The target was an antibiotic biosynthesis monooxygenase from Hyphomicrobiales, possibly one domain of it: MSLYTILVEFDIKPGHEHEFAQLVTENAQKSVEVEPGCHQFDVWTCSQNPQTFVLYEIYENEAAFRDHMSVEHFKLFDAAIGDMVADKRVRRLLPTADAAA
The binder was a nanobody, a single antibody domain, and the starting design was this: EVQLQASGGGFVQPGGSLRLSCAASGYTVGDYLNGWFRQAPGKEREFVSAIGSGGRDRTYYADSVKGRFTISRDNSKNTVYLQMNSLRAEDTATYYCAPYEGSLIVTNEDMYFYWGQGTQVTVSS

This is the structural model for those sequences.
Amino acid sequence: MSLYTILVEFDIKPGHEHEFAQLVTENAQKSVEVEPGCHQFDVWTCSQNPQTFVLYEIYENEAAFRDHMSVEHFKLFDAAIGDMVADKRVRRLLPTADAAA
Amino acid sequence: EVQLQASGGGFVQPGGSLRLSCAASGYTVGDYLNGWFRQAPGKEREFVSAIGSGGRDRTYYADSVKGRFTISRDNSKNTVYLQMNSLRAEDTATYYCAPYEGSLIVTNEDMYFYWGQGTQVTVSS
Repeated sequence: MSLYTILVEFDIKPGHEHEFAQLVTENAQKSVEVEPGCHQFDVWTCSQNPQTFVLYEIYENEAAFRDHMSVEHFKLFDAAIGDMVADKRVRRLLPTADAAA
Repeated sequence: EVQLQASGGGFVQPGGSLRLSCAASGYTVGDYLNGWFRQAPGKEREFVSAIGSGGRDRTYYADSVKGRFTISRDNSKNTVYLQMNSLRAEDTATYYCAPYEGSLIVTNEDMYFYWGQGTQVTVSS
């Protein structure tokens, strides 16, 4: 069984950190609660740069991740944060065994 | 079923211009972010440009093409365009278009799930 794991970084514009933290936390909590394919959704800030948010997300498979991008709570979150975000970076993560193969 | 037909490539001299088209079916281009990527032989596929969804045509460009390339779309034809001016040898590549389901630009090709065959652009030195 191959999990779909991503690391997301958001650099948030000055003055938007608190509002973004509320929105991303709500989206993370809803995702785990109502999406059967969302196994984990952790939200962190960088201790030396509170404008940088890091999300660690684990989905059952690629299809579950694509389902996440289609659900209402994600779409509302995605629309609400547009003007707050200076940069968004996403990386697909692989288990070290798959990376070595 | 999502299908993407990229066209408009060809051979051109340095300093020349080409216009690429990406005709889409199976989705509405105006509802999605649409991106162009390119891949030179032996290299990774890299982000070139994207145009955002919704009523604002927010555009994004890789630094290497900014000021030379212009992305646009025609919703009535469900088609995305890439106008490429001042072409250089390093622009030689196969150009691909792909839709993105989120509203914020990501340049990692792994976040794009539908790809066409692409169109070849060759800039002869």

Residues in both chains were numbered sequentially along the sequences shown. The site on the target combined helix residues (Glu62, Phe65, Arg66, Met69, Phe74, Asp78, Ala79, Ile81, Gly82, Asp83), strand residues (Tyr4, Ile6, Phe10, Lys88, Val90, Arg91, Arg92) and the loop residue Val85. It was therefore a greasy surface edged with charges of both signs. The binder met it mostly with its long third loop, CDR3. Every structure was modelled, and every verdict on binding was a prediction computed from the modelled interface, not a measurement.

The first mutant carried two CDR3 swaps, p.Gly102Asn and p.Leu104Thr. In the starting design, our first incumbent, the binder's Gly102 lightly touched the target's Met69 and Asp78, while Leu104 sat against Ile81, Val85 and Lys88. The predicted effect of the pair on binding, judged against the incumbent, was a reduction, so the starting design was kept. The model gave no trustworthy placement for either new side chain. A likely reason is polarity: threonine is shorter and more polar than leucine, and suits a greasy patch less well.

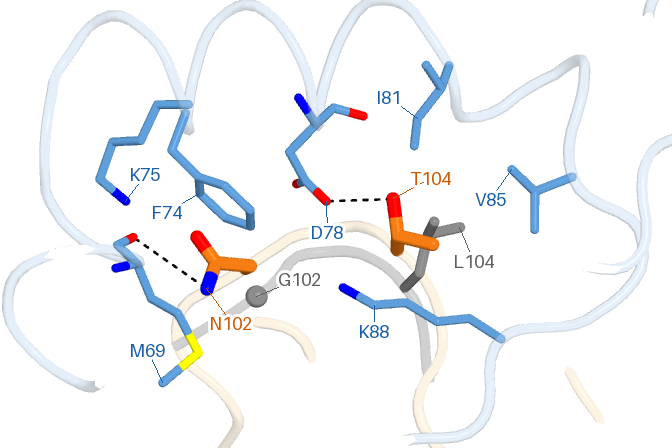
Close-up of p.Leu104Thr and p.Gly102Asn near the target's Met69, Asp78, Ile81, Val85 and Lys88, with the old side chains in gray, the new ones in orange and the target's residues in blue. Only one of the repeated predictions is pictured each time, with dashes for its possible hydrogen bonds; the text follows the consensus of the predictions, so the two can differ.

The second mutant combined p.Gly102Leu, p.Leu104Ile, p.Ile105Ala and p.Asp110Arg. Besides the contacts of Gly102 and Leu104 already described, the binder's Ile105 grazed Lys88, and its Asp110 came near Tyr4 and Arg92. This mutant was predicted to bind the target far less avidly than the incumbent, which stayed in place. Its new contacts could not be read with confidence. Charge offers one plausible reason: Arg110 put a positive side chain where an acid had faced the target's Arg92.

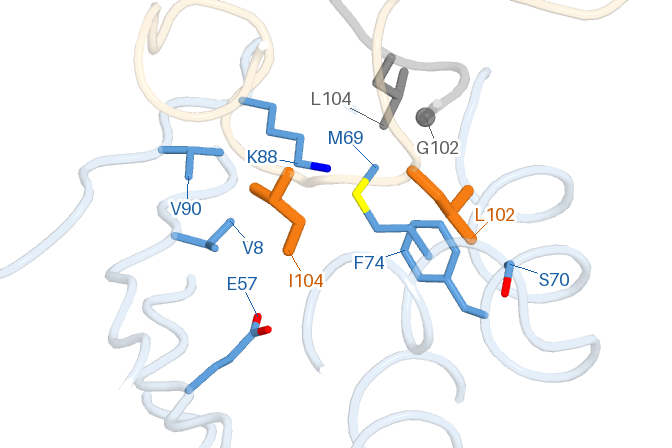
Close-up of p.Leu104Ile and p.Gly102Leu, the mutant laid onto the earlier design's pose, with the target's Met69, Phe74, Lys88 and Val90.

The third mutant paired p.Arg58Thr in CDR2 with p.Thr107Arg in CDR3. Arg58 only skimmed the target's Gly82, and Thr107 had no steady contact. With both swaps in place, binding was predicted to be about the same as for the incumbent, and the starting design was carried on. Thr58 found no lasting contact, Arg107 came lightly against Asp87, and the binder's Tyr114 lost its packing against Arg66. Both swapped positions lay at the fringe of the interface, which probably left little to win or lose.

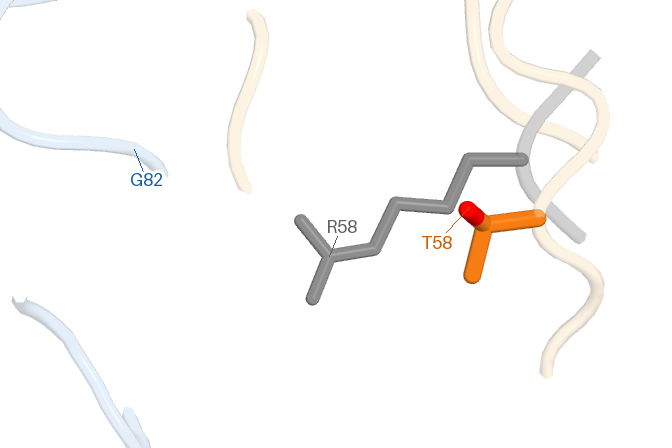
Close-up of p.Arg58Thr beside the target's Gly82.

The fourth mutant brought p.Tyr100Val and p.Ile105Leu. Tyr100 lay against the target's Met69, and Ile105 made slight contact with Lys88. Swap in this pair and the binder was predicted to end up weaker, so the incumbent held. Neither new side chain could be placed reliably. Since leucine closely resembles isoleucine, the likelier cost was at position 100, where valine offered Met69 a smaller surface and no aromatic ring.

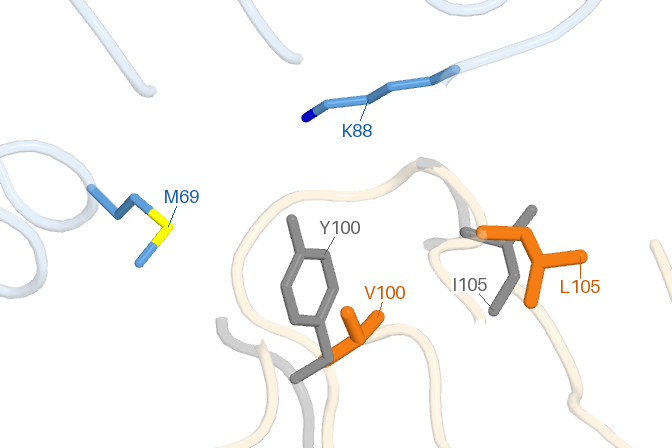
Close-up of p.Tyr100Val and p.Ile105Leu beside the target's Met69 and Lys88.

The fifth mutant held p.Glu101Leu and p.Glu109Ala. Glu101 rested against the target's Met69, whereas Glu109 had no steady contact. The predicted effect on binding, judged against the incumbent, was an improvement, and this mutant became the new incumbent. Leu101 now lay against both Arg66 and Met69, Ala109 still touched nothing steadily, and Tyr114 lost its hydrogen bond to Arg66. A greasy leucine probably suited Met69 better than a charged glutamate did, though the two swaps were never separated.

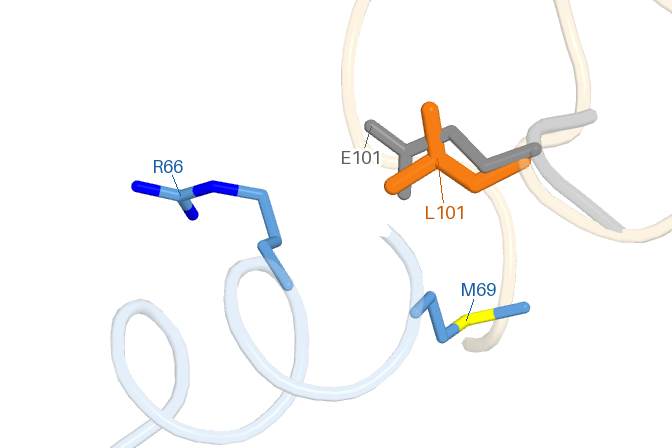
Close-up of p.Glu101Leu beside the target's Arg66 and Met69.

The sixth mutant, built on that new incumbent, made the swaps p.Val106Asp and p.Phe113Leu. Val106 nestled against the target's Lys88 and Val90, and Phe113 covered Glu62, Phe65 and Arg66. The mutant was predicted to bind far less avidly than the incumbent, which was retained. No dependable contacts emerged for the new residues. Asp106 could in principle have attracted Lys88, but it also set a charge against greasy Val90, a likely penalty.

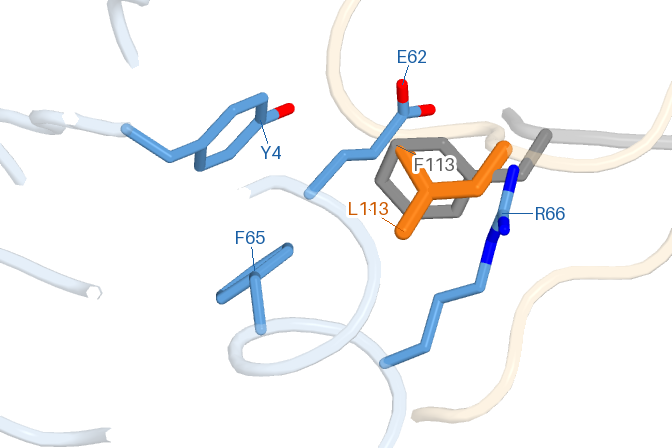
Close-up of p.Phe113Leu among the target's Tyr4, Glu62, Phe65 and Arg66.

The seventh mutant joined p.Ile105Ala to p.Asn108Leu. Ile105 still only grazed Lys88, while the side chain of Asn108 hydrogen-bonded to the backbone of the target's Val90. With both swaps in place, binding was predicted to be much weaker than for the incumbent, so nothing was carried forward. The new contacts were too uncertain to interpret. The simplest inference is that leucine, with no polar group on its side chain, could not replace asparagine's hydrogen bond.

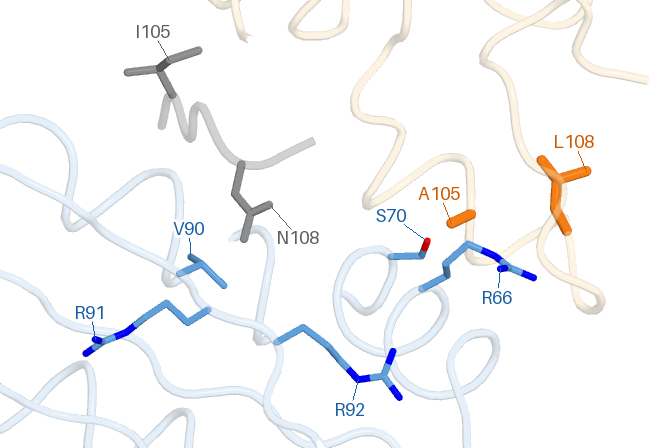
Close-up of p.Asn108Leu and p.Ile105Ala, the mutant laid onto the earlier design's pose, with the target's Val90, Arg91 and Arg92.

The eighth mutant left CDR3 alone. It combined p.Leu33Ala in CDR1 with p.Gly54Ser, p.Gly55Arg and p.Arg58Thr in CDR2, and none of the four old residues had a steady contact with the target. Swap in the set and the binder was predicted to end up stronger, so it became the incumbent. Arg55 lightly met Ala79. Nearby, the binder's unchanged Arg56 gained a hydrogen bond to the backbone of Asp78 and packing against Gly82. Tyr100 gained a hydrogen bond to Lys88, and Leu104 let go of Ile81. Added positive charge near the target's Asp78 and Asp83 may have helped, but the four swaps cannot be told apart.

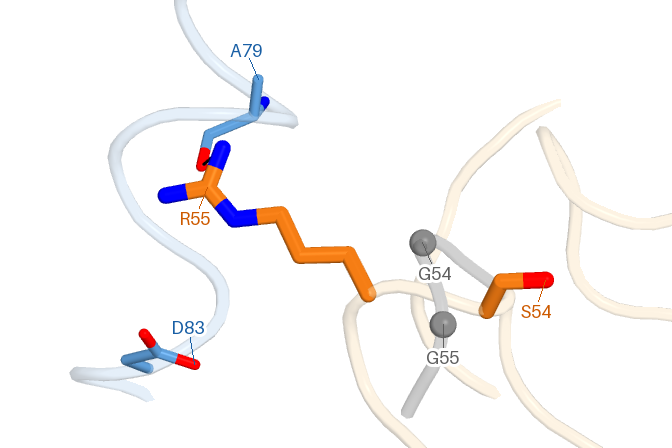
Close-up of p.Gly55Arg and p.Gly54Ser beside the target's Ala79 and Asp83, with the old binder laid onto the new pose.

The ninth mutant made four CDR3 swaps: p.Tyr100Trp, p.Leu104Asp, p.Asn108Asp and p.Met111Val. Tyr100 packed against Met69 and hydrogen-bonded to Lys88, Leu104 covered Val85 and Lys88, Asn108 held the backbone of Val90, and Met111 lay against Phe65 and Val90. The predicted effect on binding, judged against the incumbent, was a reduction, and the incumbent remained. Trp100 spread over Phe65, Met69 and Val90, and Val111 reached Val90, Arg91 and Arg92. Asp108, however, had only faint contacts, and Arg56 lost its salt bridge with Asp83 and its hydrogen bond to the backbone of Ala79. A likely culprit was Asp104, which still lay against Lys88 but sat close to the target's Asp78, where like charges repel.

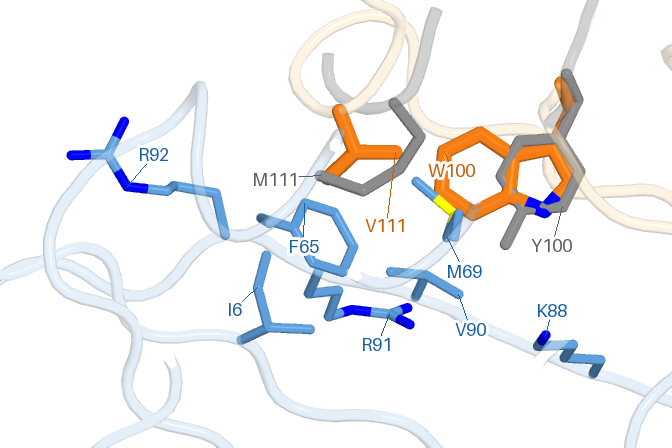
Close-up of p.Met111Val and p.Tyr100Trp among the target's Phe65, Met69, Val90, Arg91 and Arg92.

The tenth mutant combined p.Leu101Val, p.Ile105Val, p.Asp110Ile and p.Phe113Val. Leu101 lay against Met69, Ile105 and Asp110 brushed Lys88 and Tyr4 respectively, and Phe113 covered Glu62, Phe65 and Arg66. This mutant was predicted to bind far less avidly than the incumbent, which stood unchanged. The model could not settle the new side chains. Valine at 113 is smaller than phenylalanine and lacks its ring, so it probably covered Phe65 less well.

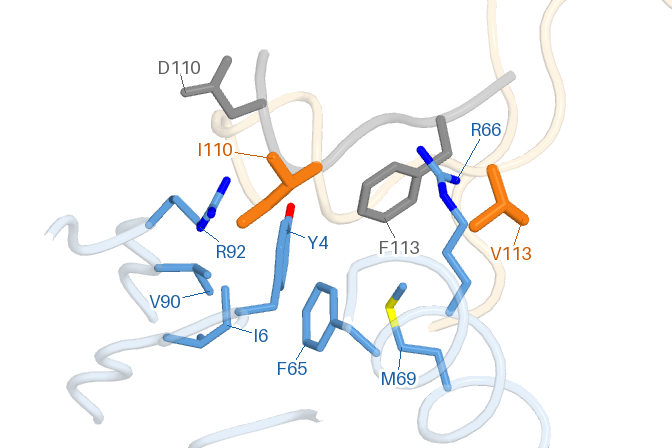
Close-up of p.Asp110Ile and p.Phe113Val among the target's Tyr4, Phe65, Arg66, Val90 and Arg92.

The eleventh mutant carried p.Leu104Pro and p.Val106Leu. Leu104 packed against Val85 and Lys88, and Val106 against Lys88 and Val90. With the pair in place, binding was predicted to be far weaker than for the incumbent, which was kept. The new contacts were not resolved with confidence. Both replacements were greasy, so polarity was not the issue; a change of size and shape at two packed positions is the more likely trouble.

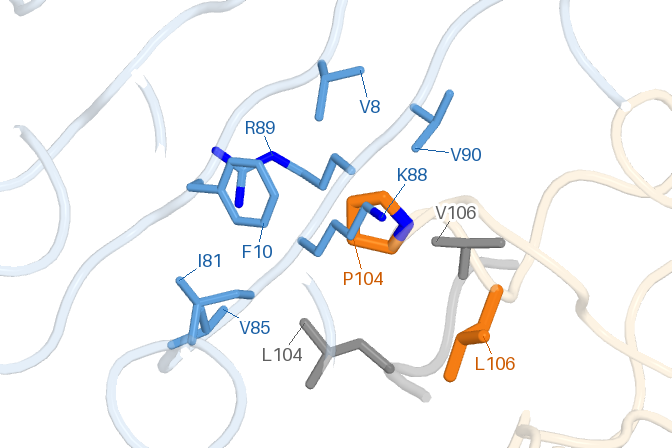
Close-up of p.Leu104Pro and p.Val106Leu, the mutant laid onto the earlier design's pose, with the target's Val85, Lys88 and Val90.

The twelfth mutant held p.Tyr100Ser, p.Leu101Ala, p.Phe113Leu and p.Tyr114Asn. Tyr100 and Leu101 both packed against Met69, with Tyr100 also hydrogen-bonded to Lys88. Phe113 covered Glu62, Phe65 and Arg66, and Tyr114 lightly touched Arg66. Swap in all four and the binder was predicted to end up far weaker, so the incumbent survived. Ser100 lost steady contact altogether, Ala101 kept Met69, Leu113 met Arg66 and Met69, and Asn114 still grazed Arg66. Arg56 also lost its hydrogen bonds to the backbones of Asp78 and Ala79. Small, polar Ser100 was probably a poor stand-in for tyrosine's large ring.

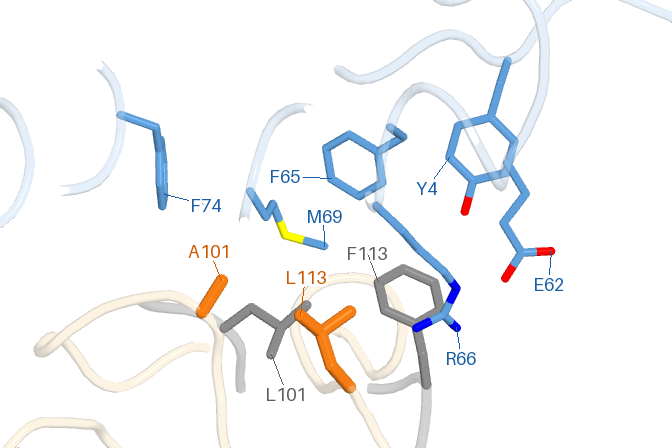
Close-up of p.Phe113Leu and p.Leu101Ala among the target's Glu62, Phe65, Arg66 and Met69.

The thirteenth mutant paired p.Met111Ile with p.Phe113Gln. Met111 lay against Phe65 and Val90, and Phe113 against Glu62, Phe65 and Arg66. The predicted effect on binding, judged against the incumbent, was a large reduction, and the incumbent was retained. Ile111 kept only Val90, and Gln113 kept only Arg66, so both lost Phe65. Trading an aromatic ring for a polar amide beside that greasy residue was a likely cost.

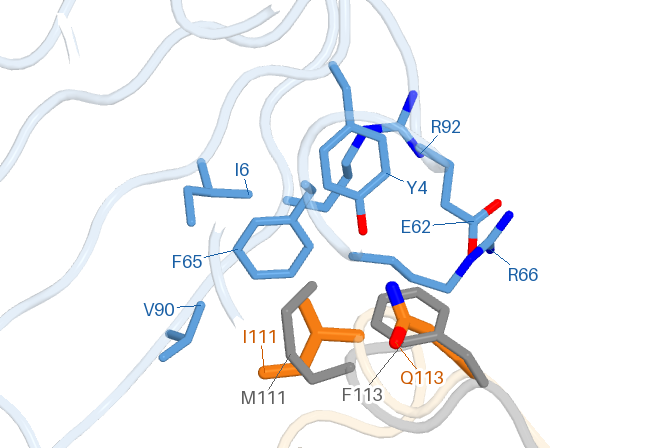
Close-up of p.Phe113Gln and p.Met111Ile among the target's Glu62, Phe65, Arg66 and Val90.

The fourteenth mutant made the swaps p.Asp110Gln and p.Tyr114Met. Asp110 grazed Tyr4, and Tyr114 grazed Arg66. The mutant was predicted to bind far less avidly than the incumbent, which was carried on. Gln110 lightly touched Tyr4 and Arg92, Met114 had no steady contact, and the unchanged Phe113 lost Glu62 and Phe65. Removing a negative charge close to Arg92 may have contributed, although such slight direct contacts hardly account for so large a drop.

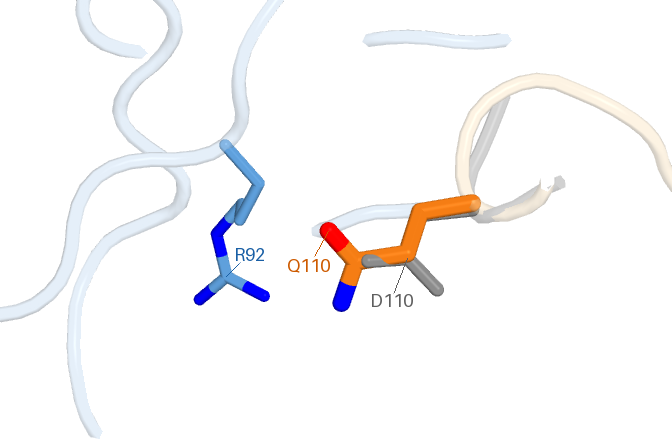
Close-up of p.Asp110Gln beside the target's Arg92.

The fifteenth mutant combined p.Arg55Ser and p.Arg56Gly in CDR2 with p.Ile105Pro and p.Ala109Asp in CDR3. Arg55 lightly met Ala79. Arg56 hydrogen-bonded to the backbones of Asp78 and Ala79, packed against Gly82 and formed a salt bridge with Asp83. Ile105 grazed Lys88, and Ala109 touched nothing steadily. With the set in place, binding was predicted to be far weaker than for the incumbent, which held. Ser55, Gly56 and Asp109 had no steady contacts, while Pro105 still grazed Lys88. The likeliest loss was Arg56, since glycine has no charged side chain to offer Asp83.

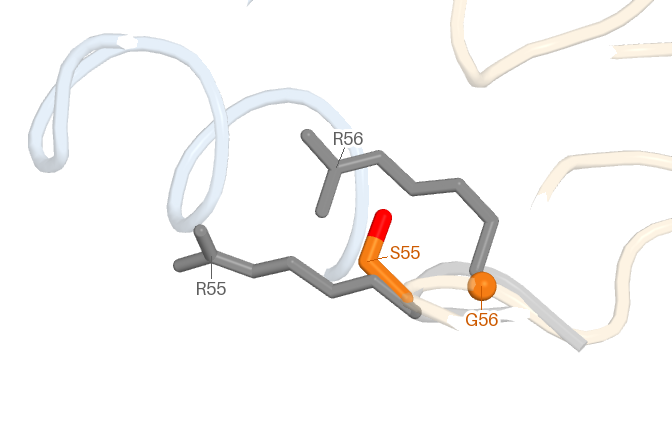
Close-up of p.Arg56Gly and p.Arg55Ser, with the old binder laid onto the new pose and no target residue close enough to be drawn.

The sixteenth mutant brought p.Tyr100Phe, p.Leu104Met, p.Asn108Ser and p.Phe113Ile. Tyr100 packed against Met69 and hydrogen-bonded to Lys88, Leu104 covered Val85 and Lys88, Asn108 held the backbone of Val90, and Phe113 covered Glu62, Phe65 and Arg66. Swap in these four and the binder was predicted to end up far weaker, so the incumbent stayed. No new contact could be trusted. Phe100 kept the ring but lacked tyrosine's hydroxyl, so the hydrogen bond to Lys88 was probably lost.

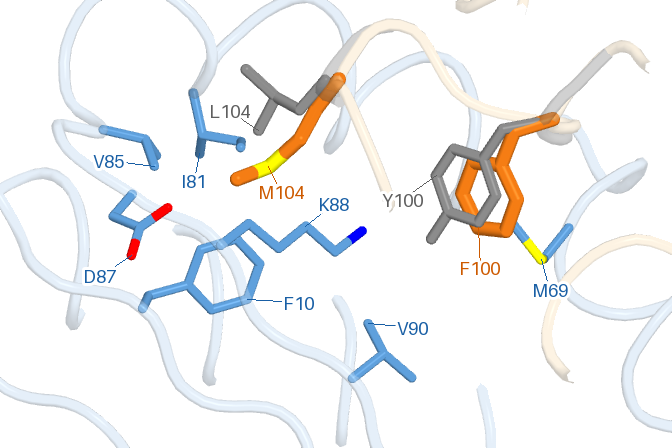
Close-up of p.Leu104Met and p.Tyr100Phe, the mutant laid onto the earlier design's pose, with the target's Met69, Val85 and Lys88.

The seventeenth mutant combined p.Arg55Phe, p.Gly102Lys, p.Leu104Val and p.Asn108Glu. Arg55 lightly met Ala79, Gly102 brushed Met69 and Asp78, Leu104 packed against Val85 and Lys88, and Asn108 hydrogen-bonded to the backbone of Val90. The predicted effect on binding, judged against the incumbent, was a large reduction, and the incumbent was kept. The new contacts were again unreadable, so the size of the drop went unexplained. The smaller Val104 may have covered less of the greasy patch.

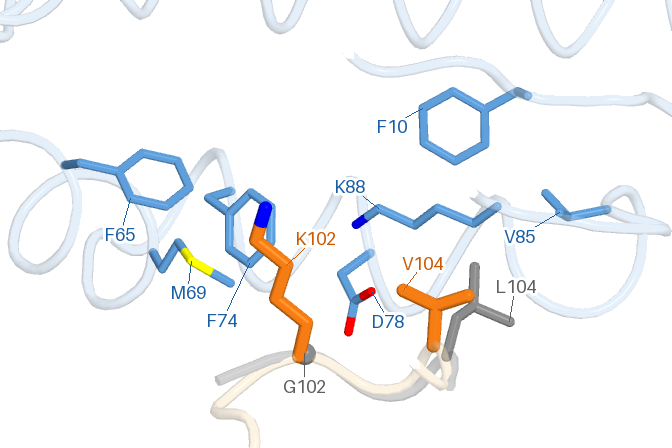
Close-up of p.Leu104Val and p.Gly102Lys, the mutant laid onto the earlier design's pose, with the target's Met69, Asp78, Val85 and Lys88.

The best design overall was therefore the eighth mutant. It differed from the start by p.Leu33Ala, p.Gly54Ser, p.Gly55Arg, p.Arg58Thr, p.Glu101Leu and p.Glu109Ala. It was predicted to bind far better than the starting design, with moderate confidence in its modelled interface. Its sequence was this: EVQLQASGGGFVQPGGSLRLSCAASGYTVGDYANGWFRQAPGKEREFVSAIGSSRRDTTYYADSVKGRFTISRDNSKNTVYLQMNSLRAEDTATYYCAPYLGSLIVTNADMYFYWGQGTQVTVSS

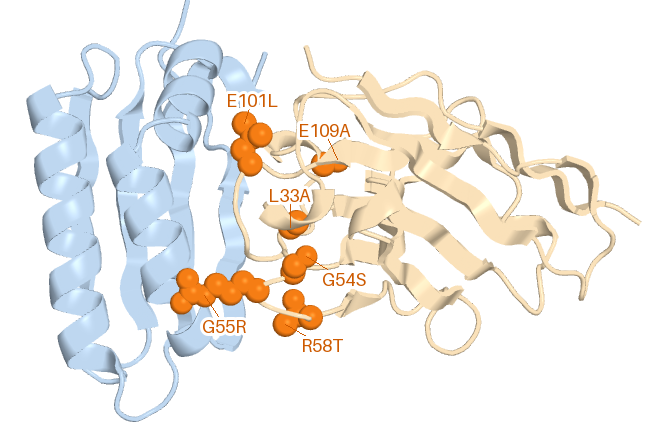
The whole final complex, with the target in pale blue, the binder in pale orange and the side chains that differ from the start as orange spheres.

What, then, did this target want from a binder? The predictions favored a greasy CDR3 core with a few well-placed polar groups. Beside Met69 they favored tyrosine at 100, which also reached Lys88, and leucine at 101. Over Val85, Lys88 and Val90 they favored leucine at 104 and valine at 106. Against Phe65 they favored methionine at 111 and phenylalanine at 113. Every replacement tried at 113, whether leucine, valine, glutamine or isoleucine, came in a mutant predicted to be far weaker.

Among the polar positions, they favored asparagine at 108 for the backbone of Val90, an acid at 110 near Arg92, and arginine at 56 for Asp83 and the backbones beside it. Ser103, which hydrogen-bonded to Asp78 through both its backbone and its side chain, was never swapped, so its importance remained untested.

The predictions advised against acids near Asp78, positive charge near Arg92, and small or polar side chains in the greasy core. They also gave no support for changing Gly102, Ile105 or Tyr114, despite the slight contacts there. Positions 58 and 107 looked more forgiving. Because every mutant carried at least two swaps, these are lessons about likely contributors, not proof of what any single residue was worth.